Improving a minibinder against a CtsR family regulator

The target is a CtsR family transcriptional regulator from a Clostridiales bacterium.

Target sequence: MGITDRIAEILERMLEEEGGMLVIRRNDFAAKVGCVPSQINYVISSRFTPERGYLVESRRGGSGYVRIIRRKICADEYLMHFFCAIGDEIDARSASAYIDNLDGAGFISRRERKLMLIAISAAADDESRANLMRRLVLAVMKENK

Starting binder sequence: MSEEERIIRRVKRLYRRIRRIFRRLYRRARHSPHGIRDQIRLSRIEKRRYRELARILRRLLDQ

Co-folded model of the target and the binder:
Amino acid sequence: MGITDRIAEILERMLEEEGGMLVIRRNDFAAKVGCVPSQINYVISSRFTPERGYLVESRRGGSGYVRIIRRKICADEYLMHFFCAIGDEIDARSASAYIDNLDGAGFISRRERKLMLIAISAAADDESRANLMRRLVLAVMKENK
Amino acid sequence: MSEEERIIRRVKRLYRRIRRIFRRLYRRARHSPHGIRDQIRLSRIEKRRYRELARILRRLLDQ
């Protein structure tokens, strides 16, 4: 495990412990972790992005700080990401992973997850599975939950 | 190419453009004096855009 992975894991843990909002002083955090501030900047910019569910405020200087807030991704945002990420074809393993992510994010019920997994397993090929996935996701995911 | 396929392609193009614009705006807001407040405001606008696109897709597949 490299130093950047360890920094990311520590920040994720601290963010969770703080209830989704974390403020750090770069120099203090670097000293505690045993890294340099530039490594913290790299991890923040590469791993704590809006696409991954984070908002970041950053202040320059040696006494500067970083504030990280976890933001909740809404169903419509996830739906658009899904529609643009899935191509004309999807294999069963990838489709199952998407369905599990929907369940884990709270966008579908456990019963809906089971039914969707059964439906995609019955698809004749990867193209049919992609078409079925699009219809299932649109039917199940609620507007304005 | 069907009307349905044409609409889906247009919605995908609009989504990609919206995502690209907001990604740049978030990067700029990161260092602003009210960075978190500005990013929350941007997030609300971005979510509204996605809601509009999602409604188009839902209406299309209800036919």

All structures and binding effects described here are predicted by computation rather than measured in a laboratory.

1. The first mutant makes two replacements in the binder's second helix, E46D and Y50L. E46 sits near the like-charged target E77, while Y50 rests against target E77 and M80. Grafting the pair onto the starting design greatly loosens its predicted grip. No reliable bound arrangement emerges, so the starting design stays. Leucine may cover this surface less well than an aromatic ring, though its effect cannot be separated from that of E46D.

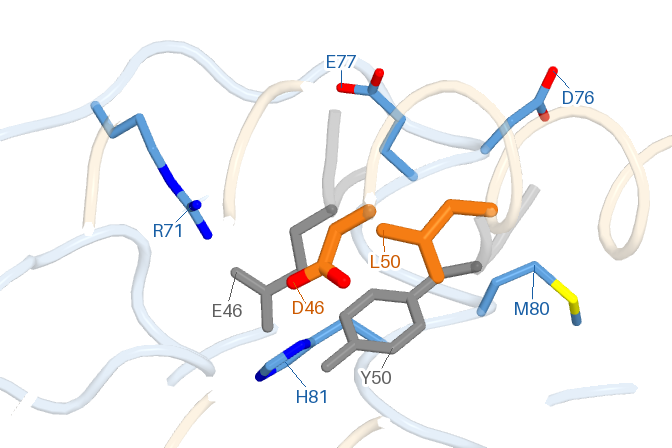
Y50L and E46D near target E77, M80 and H81, with old side chains gray, new ones orange and target residues blue. Throughout, dashed lines are the polar contacts of just the one model drawn; the description keeps to bonds found in a majority of the models.

2. Next come H31Y and L61A. H31, in the first helix, hydrogen-bonds to the backbone of target S58; L61, in the second, touches target R135 and L138. If you make both replacements, predicted binding goes up, and both are carried forward. Y31 now lies against target S58, and A61 still reaches target L138. Binder Y15 gains a hydrogen bond to target H81, and binder A54 and L57 meet target M80 and M141, respectively, although binder K47 and R51 each lose a contact. The smaller alanine may let the helix settle differently, or the larger ring may supply the benefit.

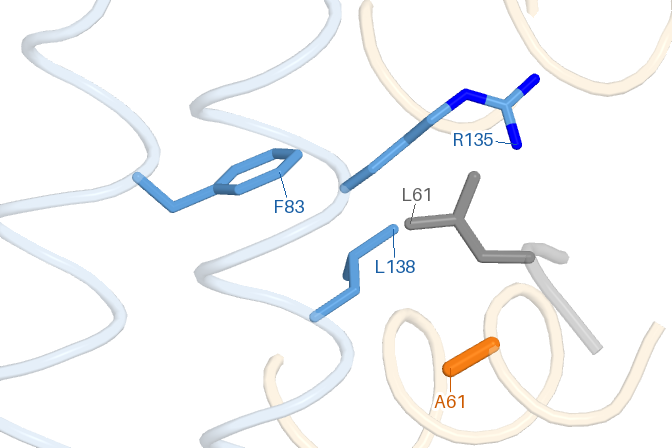
L61A beside target F83, R135 and L138.

3. This mutant carries Q39L and S43A in the second helix. Q39 touches target L55 and hydrogen-bonds to the backbone of target V56, while S43 only grazes target R71. The computed verdict is a gain, making this the best design so far. L39 lies along target L55, V56 and E57, and A43 fits against target L55 and R71. Nonpolar packing around this target strand plausibly repays the lost hydrogen bond.

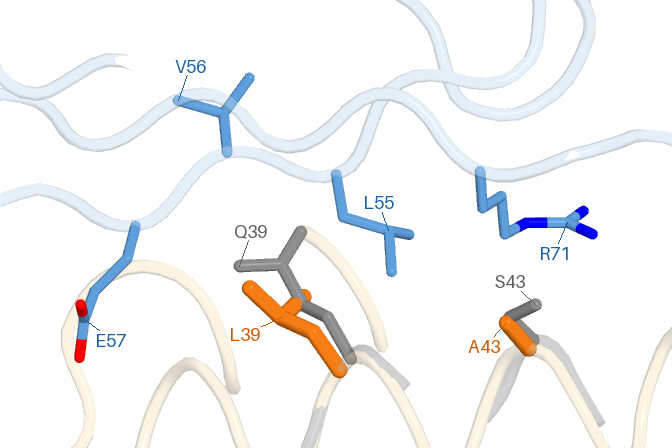
Q39L and S43A with target L55, V56, E57 and R71.

4. K12Q and K47E replace a lysine in each helix. K12 touches target F83 and C84, hydrogen-bonds to the backbone of target I86 and sits near the positive target R134; K47 contacts target C74 and E77. Predicted binding strength is lower than for the best design so far, and the pair is dropped. Q12 merely brushes target R134, E47 faces the like-charged target E77, and binder Y26 and R30 lose contacts. Repulsion between the glutamates is a plausible cause.

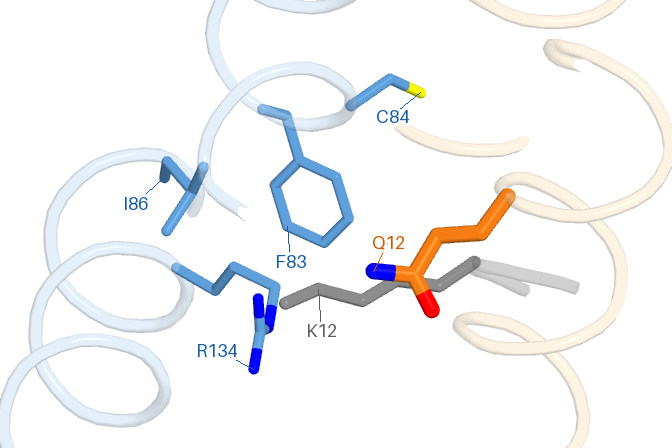
K12Q among target F83, C84, I86 and R134.

5. E46A and A54V both fall in the second helix. E46 by now has no lasting contact with the target, while A54 touches target D76 and M80. The bottom line is improved predicted binding, and this becomes the best design so far. V54 keeps the same partners, A46 makes no steady contact, and binder L60 reaches target L138, while binder K12 and P33 give up some contacts. Valine may fill its space better, and losing a negative charge near target E77 may also help.

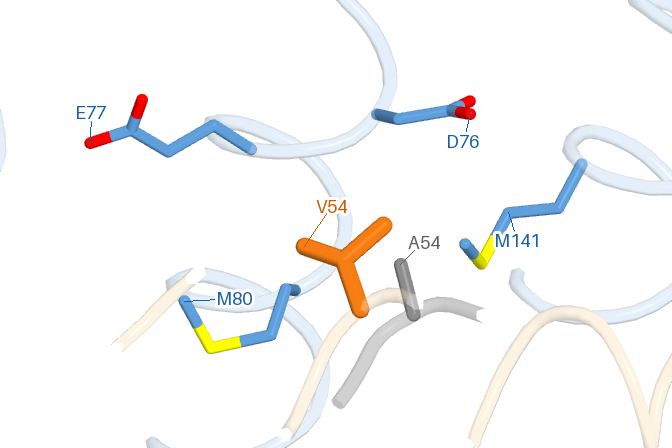
A54V beside target D76, E77, M80 and M141.

6. Now consider E4M and L53K. E4, near the start of the binder, grazes target L138, and L53, in the second helix, leans on target M80. Adding these to the best design so far sharply weakens its modelled hold, so neither is kept. The mutant cannot be placed on the target with confidence. A likely reason is the cost of pressing a charged lysine against nonpolar methionine.

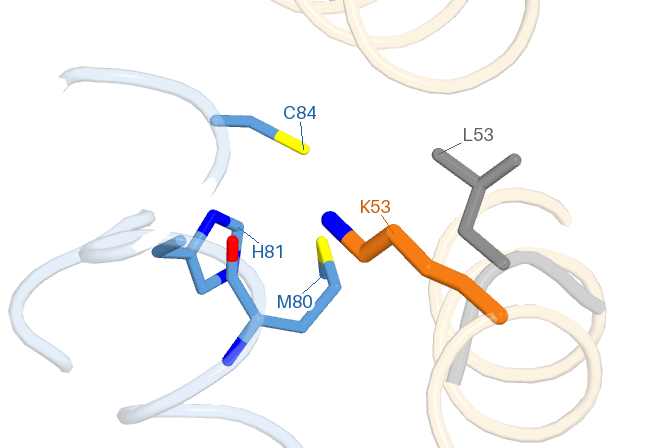
L53K overlaid on the earlier design's pose, with target M80, H81 and C84.

7. V11I and R19K alter the first helix, where V11 lightly brushes target C84 and R19 rests on target E51. If you make these replacements, expected binding falls steeply, and they are set aside. No dependable complex is predicted. Both preserve their side chain's general chemistry, and the contacts do not explain so large a loss.

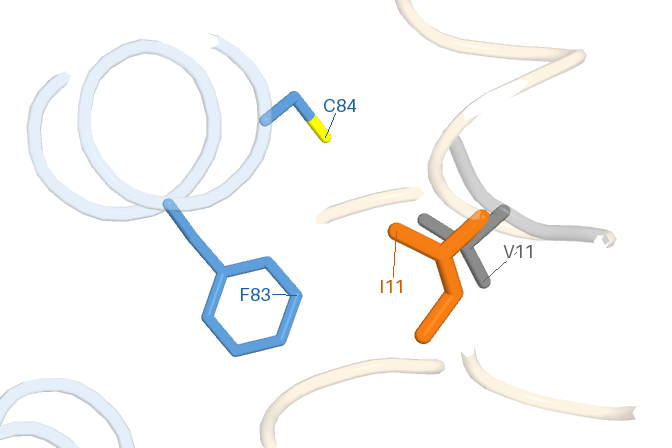
V11I placed on the earlier design's pose, beside target F83 and C84.

8. This mutant combines E4K with G35S, in the loop between the binder's helices. E4 and G35 only skim target L138 and E57, respectively. The predicted verdict is a large loss, and the pair is discarded. There is no trustworthy bound structure to inspect. The turn may need glycine's backbone freedom, though the charge reversal could also matter.

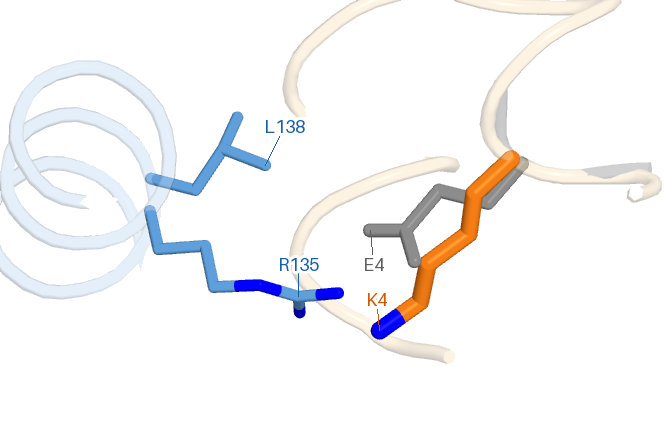
E4K on the earlier design's pose, near target R135 and L138.

9. Y26L and K47N change one residue in each helix. Y26 lies against target P50, and K47 now has only marginal contact with target E77. Computed binding strength is far below that of the best design so far, which stays. The mutant finds no convincing placement. Aromatic rings often stack well on proline, so losing the tyrosine may contribute.

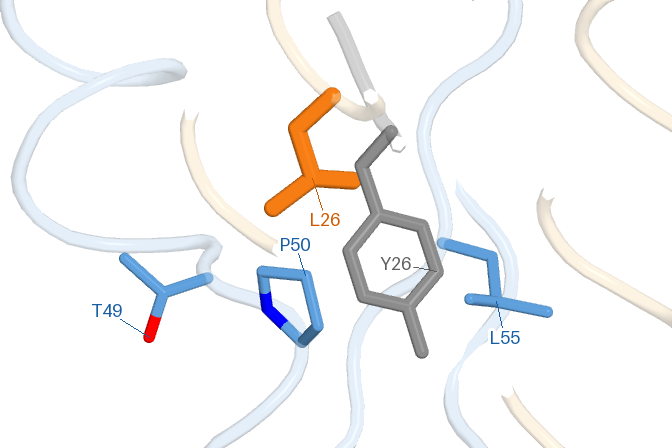
Y26L overlaid on the earlier design's pose, with target T49, P50 and L55.

10. Y31Q and A43V revisit two positions already replaced. Y31 contacts target S58 and R60, and A43 sits against target L55 and R71. The upshot is much poorer predicted binding, so Y31 and A43 remain. The bound arrangement is uncertain. Glutamine lacks the ring's broad surface, and branched valine may crowd a site that accommodates serine or alanine.

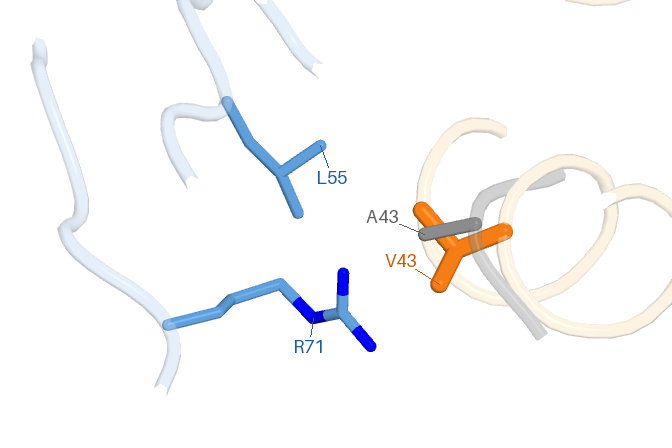
A43V on the earlier design's pose, beside target L55 and R71.

11. Here I8L accompanies K47N. I8, in the first helix, touches target F83, while K47 grazes target E77. Grafting them onto the best design so far greatly loosens its predicted grip, and neither is retained. Again no reliable complex forms in the model. K47N is shared with mutant 9, and asparagine is a poor helix former, which makes it a suspect, but it has not been tested alone.

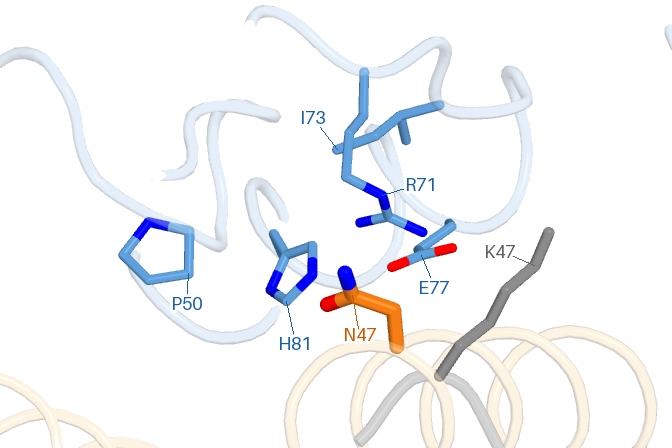
K47N placed on the earlier design's pose, with target R71, I73, E77 and H81.

12. The next pair is R19P and L39F. R19 lies against target E51, and L39 against target L55 and E57. If you make both, modelled binding drops a long way, and they go no further. The binder's position on the target is unresolved. Proline probably disrupts the first helix, and phenylalanine may be too bulky beside the target strand.

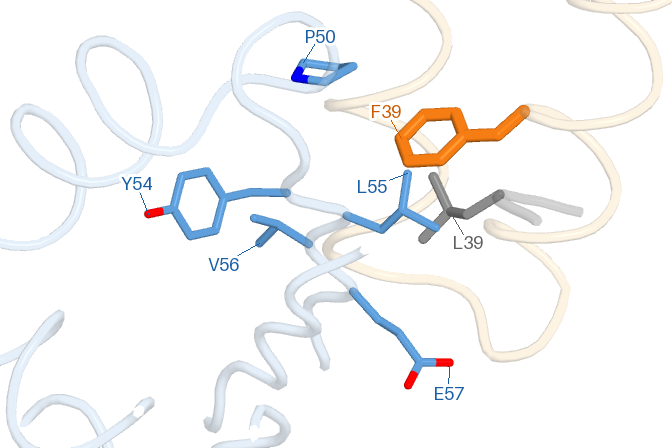
L39F on the earlier design's pose, near target P50, L55, V56 and E57.

13. E4N is paired with Y50F. E4 skims target L138, while Y50 covers target M80 and H81. The computed verdict is a heavy loss, leaving the best design so far in place. No credible bound pose is found. Phenylalanine keeps the ring and, like leucine in mutant 1, lacks the hydroxyl. That group may matter, although Y50 shows no hydrogen bond to the target and both mutants carry a second replacement.

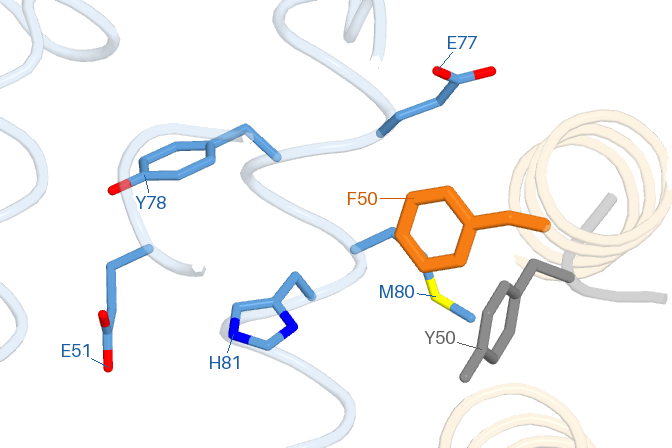
Y50F among target E51, E77, Y78, M80 and H81.

14. I45E and V54A lie in the second helix. I45 has no persistent target partner, and V54 touches target D76 and M80. Binding strength is predicted to be far lower than for the best design so far, so both are dropped. The model gives no dependable placement. Returning to alanine may cost packing, but earlier designs dock with A54, suggesting that the added glutamate also plays a part.

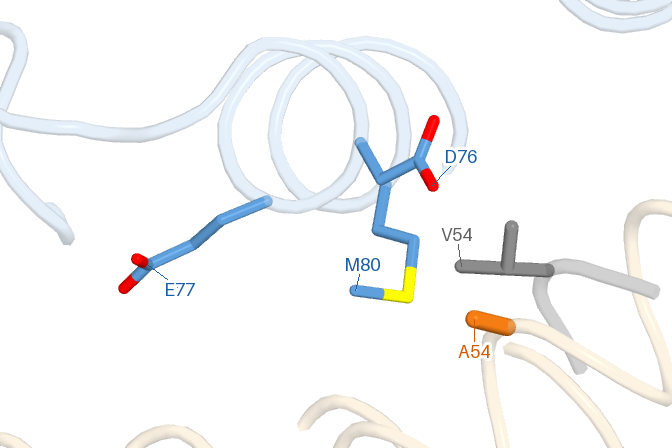
V54A beside target D76, E77 and M80.

15. This mutant has E4A and R30E. E4 brushes target L138. R30, late in the first helix, lies along target V56, E57 and S58 and hydrogen-bonds to that serine, including backbone to backbone, despite the nearby positive target R26. The bottom line is far poorer predicted binding, and neither replacement stays. The binder adopts a different pose, with E30 just grazing target L138 and A4 making no steady contact. Arginine's fit along the strand may outweigh any benefit of reversing its charge.

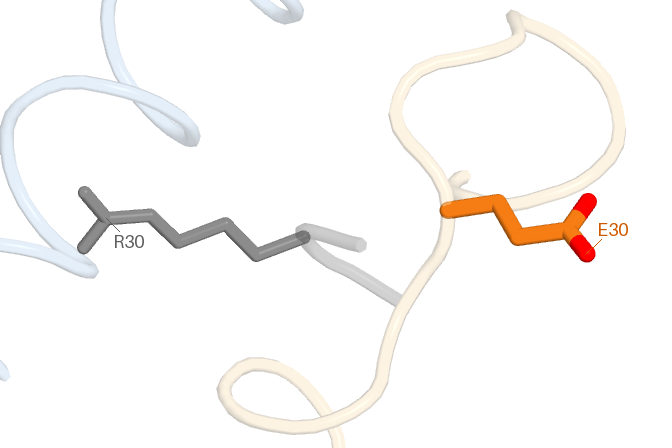
R30E with the earlier binder laid onto the mutant's pose, and no target residue near enough to be drawn.

16. V54P and L57E sit one turn apart in the second helix. V54 contacts target D76 and M80, and L57 nestles among target M80, F83 and M141. Introducing them into the best design so far severely weakens its computed hold, and they are discarded. No bound structure can be trusted. Proline removes a helical backbone hydrogen bond and glutamate brings charge into a nonpolar patch, so either could be responsible.

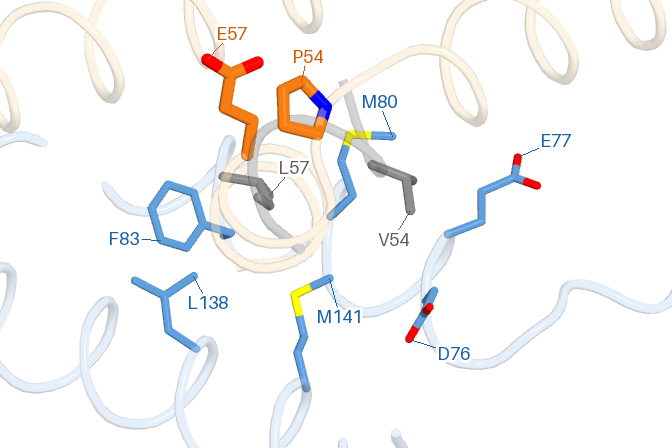
L57E and V54P on the earlier design's pose, with target D76, M80, F83 and M141.

17. K12Q returns, now with H34N. K12 hydrogen-bonds to the backbone of target I86 near target R134, while H34, in the binder's loop, has no regular partner. If you make these replacements, predicted binding stays about level, and the best design so far is retained. Q12 only skims target I86 and R134. Binder F22 meets target P50, and binder Y26 and R30 gain hydrogen bonds to the backbone of target V56, though R30 loses some packing. K12 thus looks dispensable, pointing to K47E as the likelier problem in mutant 4.

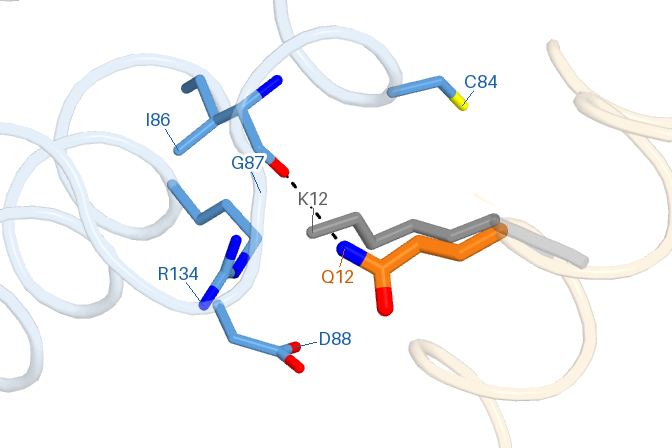
K12Q near target C84, I86, G87, D88 and R134.

18. R30E is now combined with V54T. R30 runs along target V56 to S58, and V54 rests on target D76 and M80. The predicted verdict is a large loss, and the pair is not kept. No clear binding mode emerges. This second setback with R30E supports a role for the arginine, though threonine also puts a polar group beside target M80.

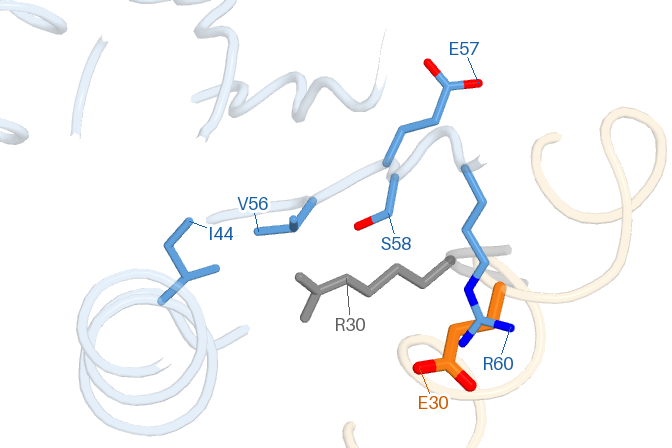
R30E overlaid on the earlier design's pose, with target V56, E57, S58 and R60.

19. L53V and A61W change the second helix, where L53 touches target M80 and A61 touches target L138 and K142. Expected binding strength is far below that of the best design so far, and neither is adopted. The complex cannot be modelled with confidence. Tryptophan may be too large for this site, while the shorter valine may fail to reach the methionine.

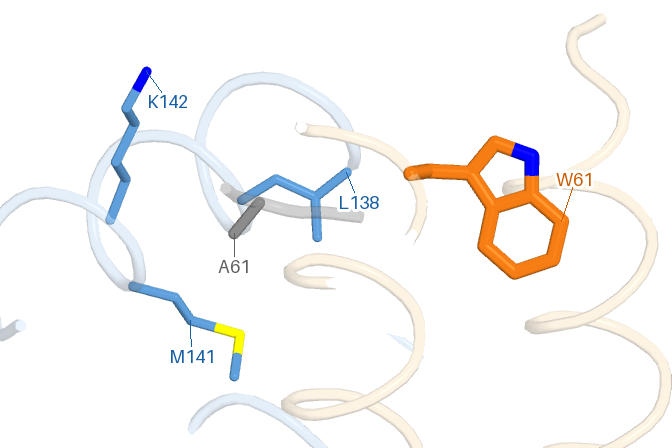
A61W on the earlier design's pose, beside target L138, M141 and K142.

The best design overall is mutant 5, which carries H31Y, Q39L, S43A, E46A, A54V and L61A. It is predicted to bind far better than the starting design, with a confidently modelled interface.

Final binder sequence: MSEEERIIRRVKRLYRRIRRIFRRLYRRARYSPHGIRDLIRLARIAKRRYRELVRILRRLADQ

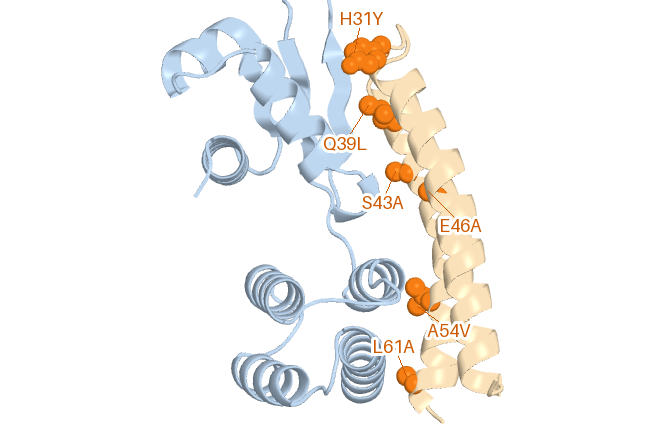
The whole final complex, with the target pale blue, the binder pale orange and side chains that differ from the start as orange spheres.

The predictions favor a binder that covers two areas of this target. One is the largely nonpolar helical surface around target M80, F83, L138 and M141. It suits hydrophobic side chains at binder I8, L53, V54, L57 and L60, a small residue at position 61, and tyrosines at 15 and 50 against target M80 and H81. At its edge, binder R58 and D62 form salt bridges with target D76 and K145, respectively.

The other area is the target strand from L55 to S58, with nearby P50 and E51. Here the predictions favor aliphatic binder residues at 36 and 39, a small alanine at 43, aromatic rings at 26 and 31, arginine at 30 along the strand, and arginines at 19 and 23 facing target E51.

The predictions argue against charges at binder positions 53 and 57, glutamate at 30 or 47, prolines within the helices, and extra bulk at 39, 43 or 61. Since every mutant carries two replacements, each of these single-position preferences remains an inference.